Fitting a nanobody to a bacterial peptidase A2 domain

A protein surface that mixes strands, loops and helices poses several chemical problems at once. Its nonpolar side chains favor burial, while its charges and backbone groups give up water readily only when offered another partner. The target here, a bacterial peptidase A2 domain-containing protein, presents such a surface, and the binder is a nanobody (VHH) of 124 residues.

The target sequence, which may be one domain of the protein: MQLIRRYDLPFTSVSIAYRESTIEIPQVLVDTGSASTVISADLVDSIGIFPLPDDRIVTIRGVGGSEVVFRRRVDFLQVGEKKLTNFELEVGGMDYGFEINGILGMDFLVEAKAIINLHTMSLTFDS

The starting nanobody: QVQLVESGGGLVQAGGSLRLSCAASRYGVNLYFGAWFRRAPGKEREFVAAINLGSGHKYYADSVKGRFTISRDHAKNTVSLQMNSLRPEDTAVYYCAIYGLEGDEEESGLDPYWGQGTRVTVSA

A model of the two together, with the target as the first chain:
């Protein structure tokens, strides 16, 4: 599938299903420097993803600093034709210095067997 | 040691307003996230509102959007919930939750500090 180049970085859309609701989230940064996939809390609240009493807050660290998130297991996370079920998503604010709606991290990319071709700006998945 | 003091609950008629406050006691806690939860009789605790204390981003359950406002007092470790246009179904015990670290930022997860709860009763 074709990645979208914005701010000289690779972006894609993801689909998230939770409790029989599905949302498509555009402008998700493909980021091999992030251990985890993080999505904007403002976007997923529409499908009922918000803090629960037993949630823990987790600090995640990246090259741009640290972020405070909570975790939620979703029914699936899908990128193009690749769908991972029962995926653990991190949800937080998007204070990254530019407009993004989320980060697709190594947790998805490794499990999905992602192949990122920066020459062609494409994302494919090995079987 | 963090102690949470909740205030502002009480009895109010439908359509009325209340303001809940949650004050964290002193001592070196870096606060990251403040939230309000509620428990109606015979129900599970449910999310009401949250604020990321660093970025200022606010989150609301659908049932309270447009009626409730969460805020932080810039002067102190106080998280408040302004509740307008109250309805009988808002009747519950309201719990403040504050997420923070006491000096050890390497912990992988933060458990909240919970308040004892403040009762809100909305009469028809």
């Amino acid at each position: 599938m074709q990645l979208i180049r914005r701010y000289d970085l690779p972006f894609t859309s993801v689909s998230i299903a939770y409790r029989e609701s599905t949302i498509e989230i555009p402008q998700v940064l493909v980021d091999t420097g992030s251990a985890s996939t993080v999505i904007s809390a403002d976007l997923v609240d529409s499908i009922g993803i918000f803090p629960l009493p037993d949630d823990r807050i987790v600090t995640i660290r990246g090259v741009g600093g640290s972020e405070v998130v909570f975790r939620r297991r979703v029914d699936f996370l899908q990128v193009g034709e690749k769908k991972l079920t029962n995926f653990e998503l991190e949800v937080g604010g998007m204070d990254y210095g530019f407009e993004i709606n989320g980060i697709l991290g190594m947790d998805f990319l490794v499990e999905a067997k992602a192949i990122i071709n920066l020459h062609t700006m494409s994302l494919t998945f090995d079987s | 040691q963090v102690q949470l003091v909740e205030s502002g609950g009480g009895l109010v008629q439908a359509g009325g307003s209340l303001r809940l406050s949650c004050a964290a006691s002193r001592y070196g806690v870096n606060l990251y996230f403040g939230a309000w939860f509620r428990r109606a009789p015979g129900k599970e605790r449910e999310f009401v509102a949250a604020i990321n204390l660093g970025s200022g981003h606010k989150y609301y359950a659908d049932s309270v959007k447009g009626r409730f406002t969460i805020s932080r007092d810039h002067a102190k470790n106080t998280v408040s919930l302004q509740m307008n246009s109250l309805r009988p179904e808002d009747t519950a015990v309201y719990y403040c939750a504050i997420y923070g670290l006491e000096g050890d930022e390497e912990e992988s997860g933060l458990d909240p500090y919970w308040g004892q709860g403040t009762r809100v009763t909305v009469s028809a």

All structures and binding outcomes here come from computation, not experiment. Numbering runs sequentially along each chain rather than by an antibody scheme. Each variant makes one change to the nanobody that is the running best, beginning with the starting design, which has no reliably modelled position on the target.

1. The first variant changes S to G at position 108, in CDR3, the third of the nanobody's binding loops. No contacts can be assigned to the serine. For this binder, the change is predicted to be roughly binding-neutral. G108 only grazes target R56, I57, V58 and R71, apparently too lightly to matter, and the starting design remains the running best.

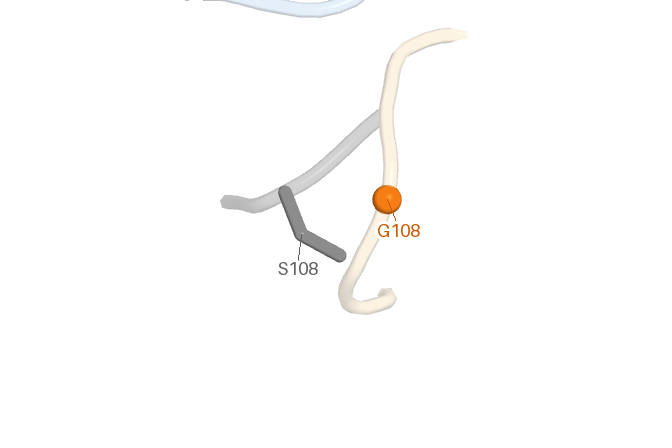
S to G at position 108, with no target residue near enough to draw; close-ups show the old side chain in gray, the new in orange and target residues in blue. Dashes in these pictures mark polar contacts in a single prediction; some don't hold up in repeat predictions, and the text doesn't count them.

2. Also in CDR3, Y to H at position 99 replaces a tyrosine whose partners are likewise undefined. After this change, the binder is expected to show a loss in affinity relative to the running best. Histidine offers a smaller, more polar ring, but the variant cannot be placed reliably, so no contact explains the loss. Y99 stays.

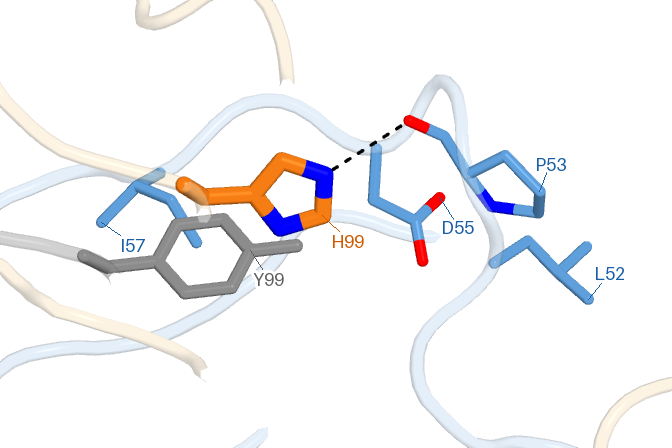
Y to H at position 99, with target L52, P53, D55 and I57.

3. The change S to Y at position 108 puts a large aromatic ring in place of the serine, which still has no assignable contacts. In the prediction, this seems not to matter for binding. The binding geometry remains uncertain, leaving no basis for judging how the ring fits, and the running best is unchanged.

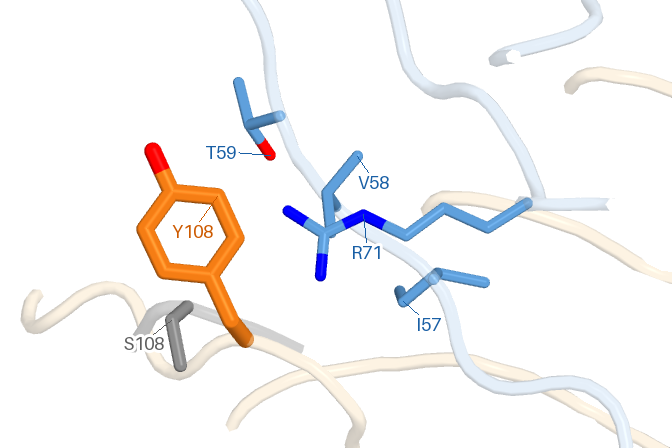
S to Y at position 108, with target I57, V58, T59 and R71.

4. In CDR3, L to R at position 101 exchanges a nonpolar residue without defined partners for a long, positively charged one. Binding is expected to increase greatly relative to the running best. The complex now has a credible geometry, in which R101 donates a hydrogen bond to target T59. That bond may help settle the loop, enough to outweigh the like charge of nearby target R61. This variant becomes the running best.

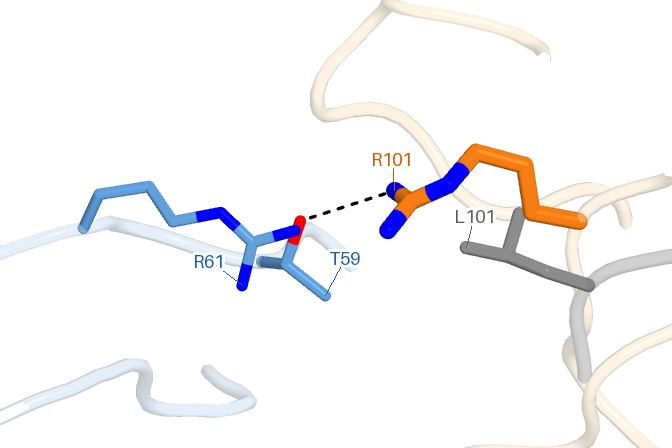
L to R at position 101, with target T59 and R61.

5. In CDR2, H to N at position 57 replaces a histidine that hydrogen-bonds to target D42 and rests against target G93. According to the structural model, the change sharply decreases binding. The nanobody no longer has a dependable placement. Asparagine can also form hydrogen bonds, so the reach and flat face of the histidine ring probably matter here. H57 is kept.

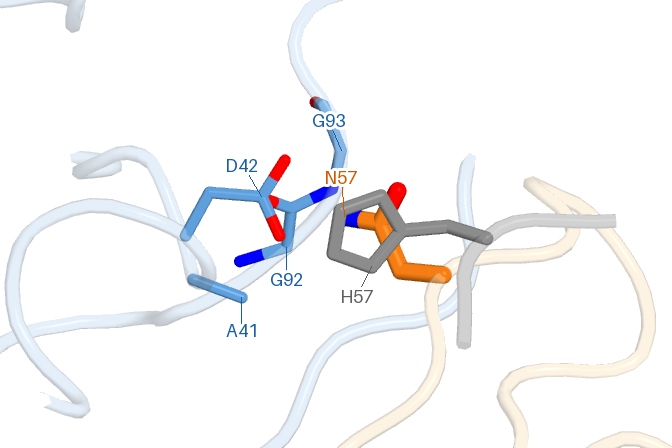
H to N at position 57, with target A41, D42, G92 and G93.

6. The change R to S at position 101 removes the side chain that bonds to target T59, along with its positive charge near target R61. Applied to this binder, it is predicted to yield a far looser complex. S101 makes no lasting contact. Binder D111 gains a salt bridge to target R56, but binder S108 loses its backbone hydrogen bonds to target T59, and binder L110 loses its packing there. Arginine thus appears to support a whole stretch of CDR3, and it is retained.

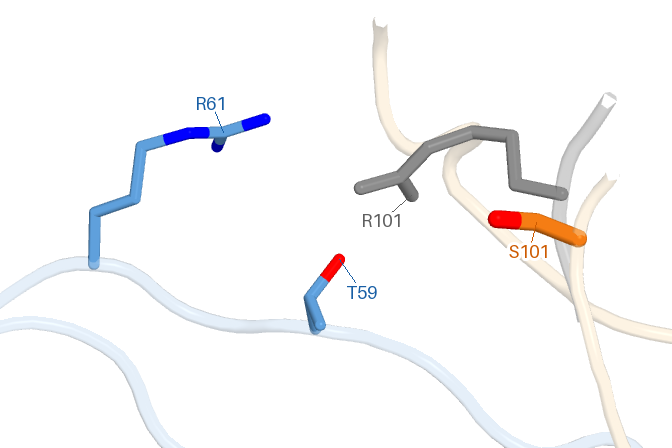
R to S at position 101, with target T59 and R61.

7. Further along CDR3, G to E at position 109 adds an acidic side chain where glycine only brushes target R56, I57 and V58. For this binder, the change is predicted to help binding. E109 lies against target R56 and V58 and forms a salt bridge with that arginine. Glutamate probably suits the spot because its methylene groups supply packing while its tip meets an opposite charge. The change is carried forward.

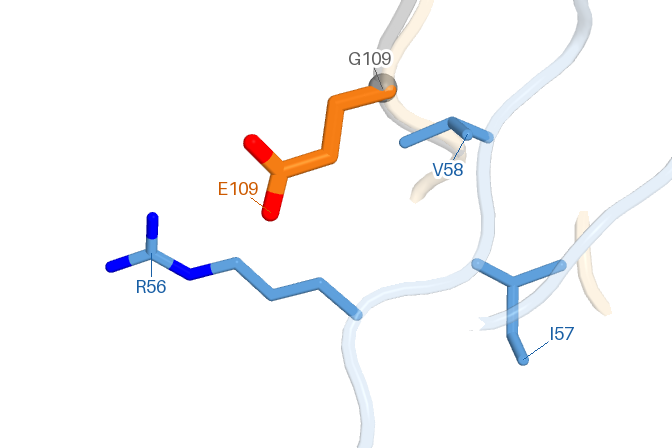
G to E at position 109, with target R56, I57 and V58.

8. In CDR2, Y to S at position 59 replaces a tyrosine that contacts target A41 and hydrogen-bonds to the backbone of target G93. After this change, the binder is expected to show a large loss in affinity relative to the running best. No trustworthy arrangement of the complex remains. Serine keeps a hydroxyl but presumably cannot deliver it to the same place, and it has no ring to pack. Y59 stays.

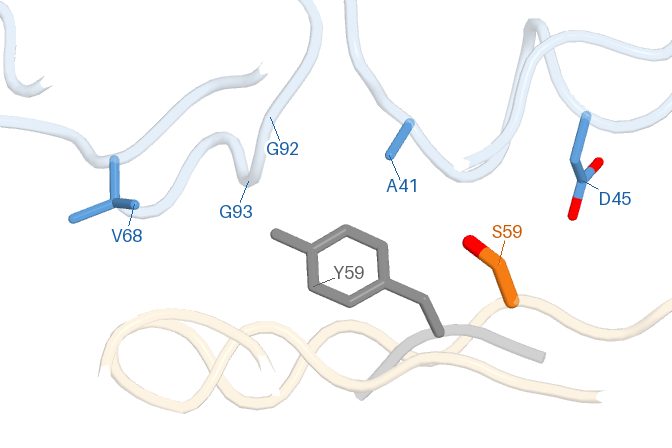
Y to S at position 59, with target A41, D45, V68, G92 and G93.

9. The change S to G at position 108 is now made with R101 and E109 in place. Here the serine makes backbone hydrogen bonds with target T59, including one from main chain to main chain. In the prediction, the change seems to help binding. G108 keeps those bonds, while binder E107 gains packing against target R61 and binder E109 gains a salt bridge to target R71. Glycine's backbone freedom may let its neighbors settle more favorably, a benefit that would be unavailable in variant 1, which lacks R101 and E109. This becomes the running best.

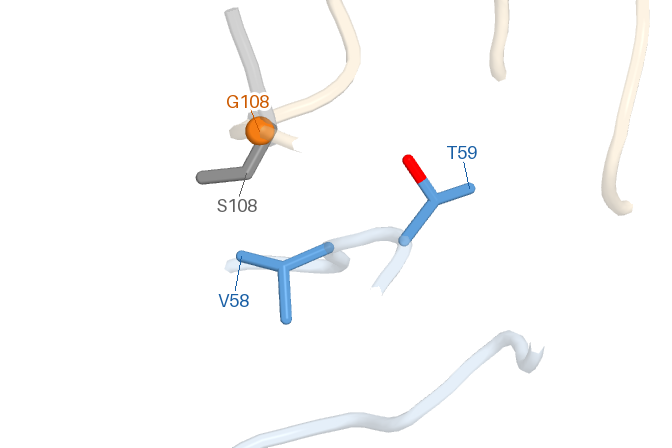
S to G at position 108, with target V58 and T59.

10. In CDR2, N to L at position 52 makes a residue that touches target V68 nonpolar. Binding is expected to decrease relative to the running best. L52 still touches that valine, and binder Y32 joins it, but the salt bridge from binder E109 to target R71 is lost. Leucine's bulk may shift the nanobody enough to disturb a contact in another loop. N52 is kept.

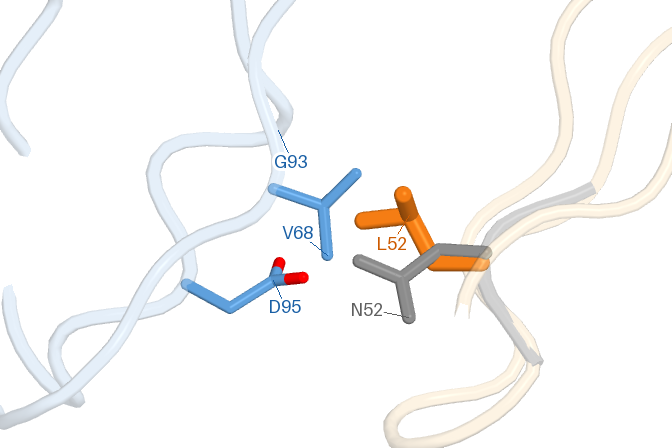
N to L at position 52, with target V68, G93 and D95.

11. In CDR3, L to I at position 110 moves a side-chain branch one carbon nearer the backbone. The leucine pairs its main chain with that of target I57 and packs against target I57 and T59. According to the structural model, the change greatly decreases binding. I110 keeps the same contacts, so the local picture does not explain the result. Elsewhere, binder S55 and H57 lose their hydrogen bonds to target D95, and binder N52 trades packing against target V68 for a bond to its backbone. Binder Y32 and F33 gain contacts with target V68 and P51, respectively. The altered branching may tilt the nanobody at the expense of CDR2. L110 stays.

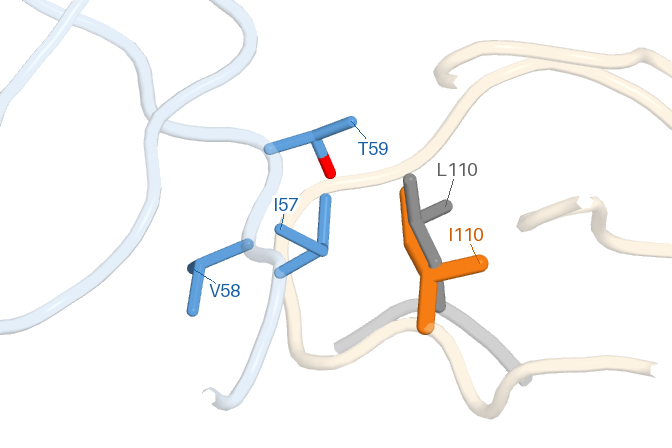
L to I at position 110, with target I57, V58 and T59.

12. The change N to V at position 52 replaces the asparagine beside target V68 with a compact nonpolar residue. It is predicted to yield a binder about equivalent to the running best. V52 preserves the contact. Taken with the leucine variant, this suggests that size or shape matters more here than polarity. The running best keeps N52.

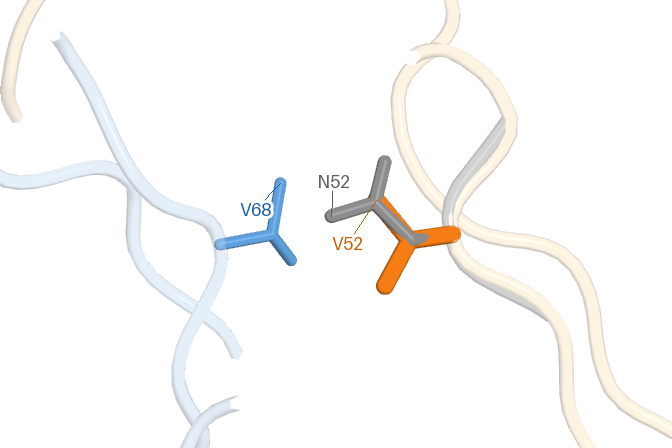
N to V at position 52, with target V68.

13. In CDR3, E to S at position 107 shortens a side chain that lies against target I60 and R61. For this binder, the change is computed to be about neutral for binding. S107 makes only glancing contact with target T59 and I60, so the glutamate's packing seems to bring little net benefit. The change is not carried forward.

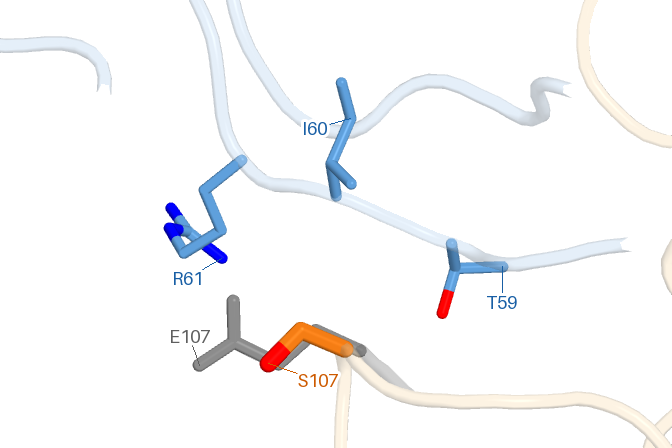
E to S at position 107, with target T59, I60 and R61.

14. Next door, E to S at position 106 replaces a glutamate that makes a backbone hydrogen bond to target T59 and leans on target R61. After this change, the binder is expected to show near parity in affinity with the running best. S106 loses the packing but keeps the backbone bond, which is probably the more useful contact and needs no particular side chain. E106 remains.

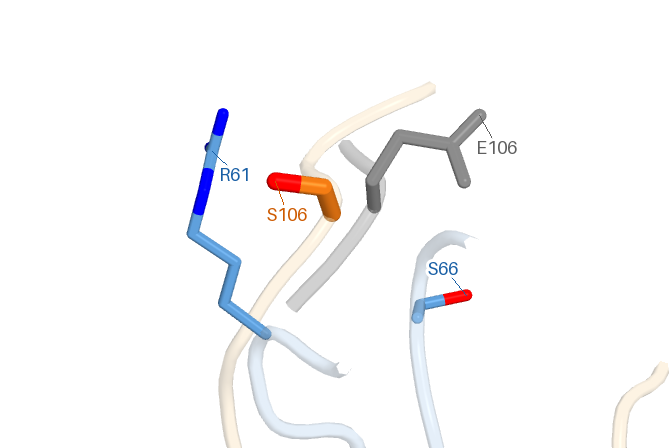
E to S at position 106, with target R61 and S66.

15. The change G to D at position 108 adds a short acidic side chain to the residue whose backbone pairs with target T59. In the prediction, it seems to hurt binding. D108 keeps its own backbone bonds, but its neighbors suffer: E106 loses its bond to target T59, E107 its packing against target R61, and E109 its salt bridge to target R71. Aspartate may restrict the loop's shape or repel the surrounding glutamates. G108 is retained.

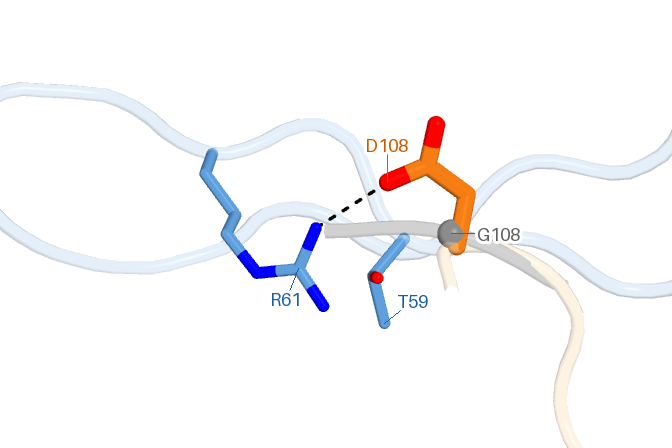
G to D at position 108, with target T59 and R61.

16. The change E to D at position 106 keeps the charge but shortens the residue that touches target R61 and bonds through its backbone to target T59. Binding is expected to stay about level with the running best. D106 gives up the arginine contact and makes backbone hydrogen bonds to target T59 and S66. As with serine, the main chain appears to do the useful work, and the running best stands.

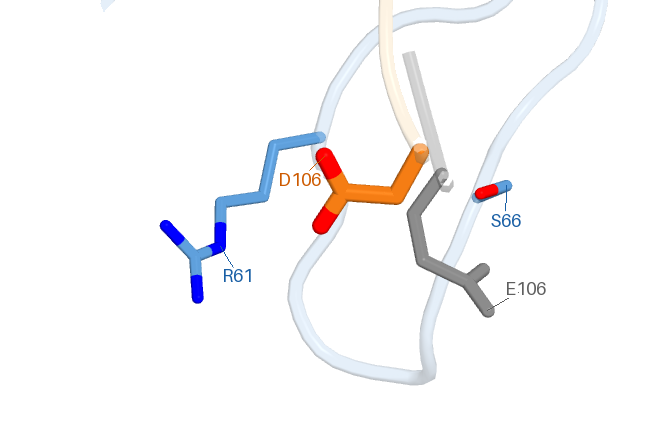
E to D at position 106, with target R61 and S66.

The best design overall is variant 9, which carries L to R at position 101, S to G at position 108 and G to E at position 109. It is predicted to bind far better than the start, and its interface is modelled with confidence.

Its sequence: QVQLVESGGGLVQAGGSLRLSCAASRYGVNLYFGAWFRRAPGKEREFVAAINLGSGHKYYADSVKGRFTISRDHAKNTVSLQMNSLRPEDTAVYYCAIYGREGDEEEGELDPYWGQGTRVTVSA

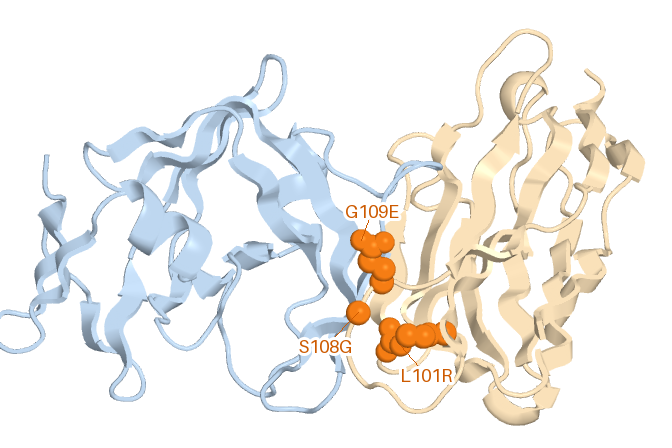
The whole final complex, with the target in pale blue, the binder in pale orange and the side chains that differ from the start as orange spheres.

The predictions favor a binder whose CDR3 runs along the target strand from I57 to R61, with binder positions 108 and 110 pairing backbone to backbone with target T59 and I57. Around that pairing they favor arginine at 101 to reach target T59, glutamate at 109 to meet target R56 and R71, and leucine at 110. Once these are present, flexible glycine is preferred at 108. Binder positions 106 and 107 are more forgiving and accept the shorter polar residues tried.

In CDR2, the models favor rings that both pack and hydrogen-bond: histidine at 57 for target D42, G93 and D95, and tyrosine at 59 for target A41 and G93. Position 52 suits a compact residue, asparagine or valine, against target V68. Binder Y99 in CDR3 covers target I57. Framework residues F37, R45, F47 and W114 cover the target loop from F50 to P53, and binder K65 pairs with target D45, although no variant tests these framework contacts.

The predictions argue against histidine at binder position 99, leucine or serine at 101, asparagine at 57 and serine at 59. They also disfavor leucine at 52, aspartate at 108 and isoleucine at 110, each of which keeps its own contacts while others are lost. On this target, a side chain is best judged by what it lets the rest of the interface do as well as by what it touches.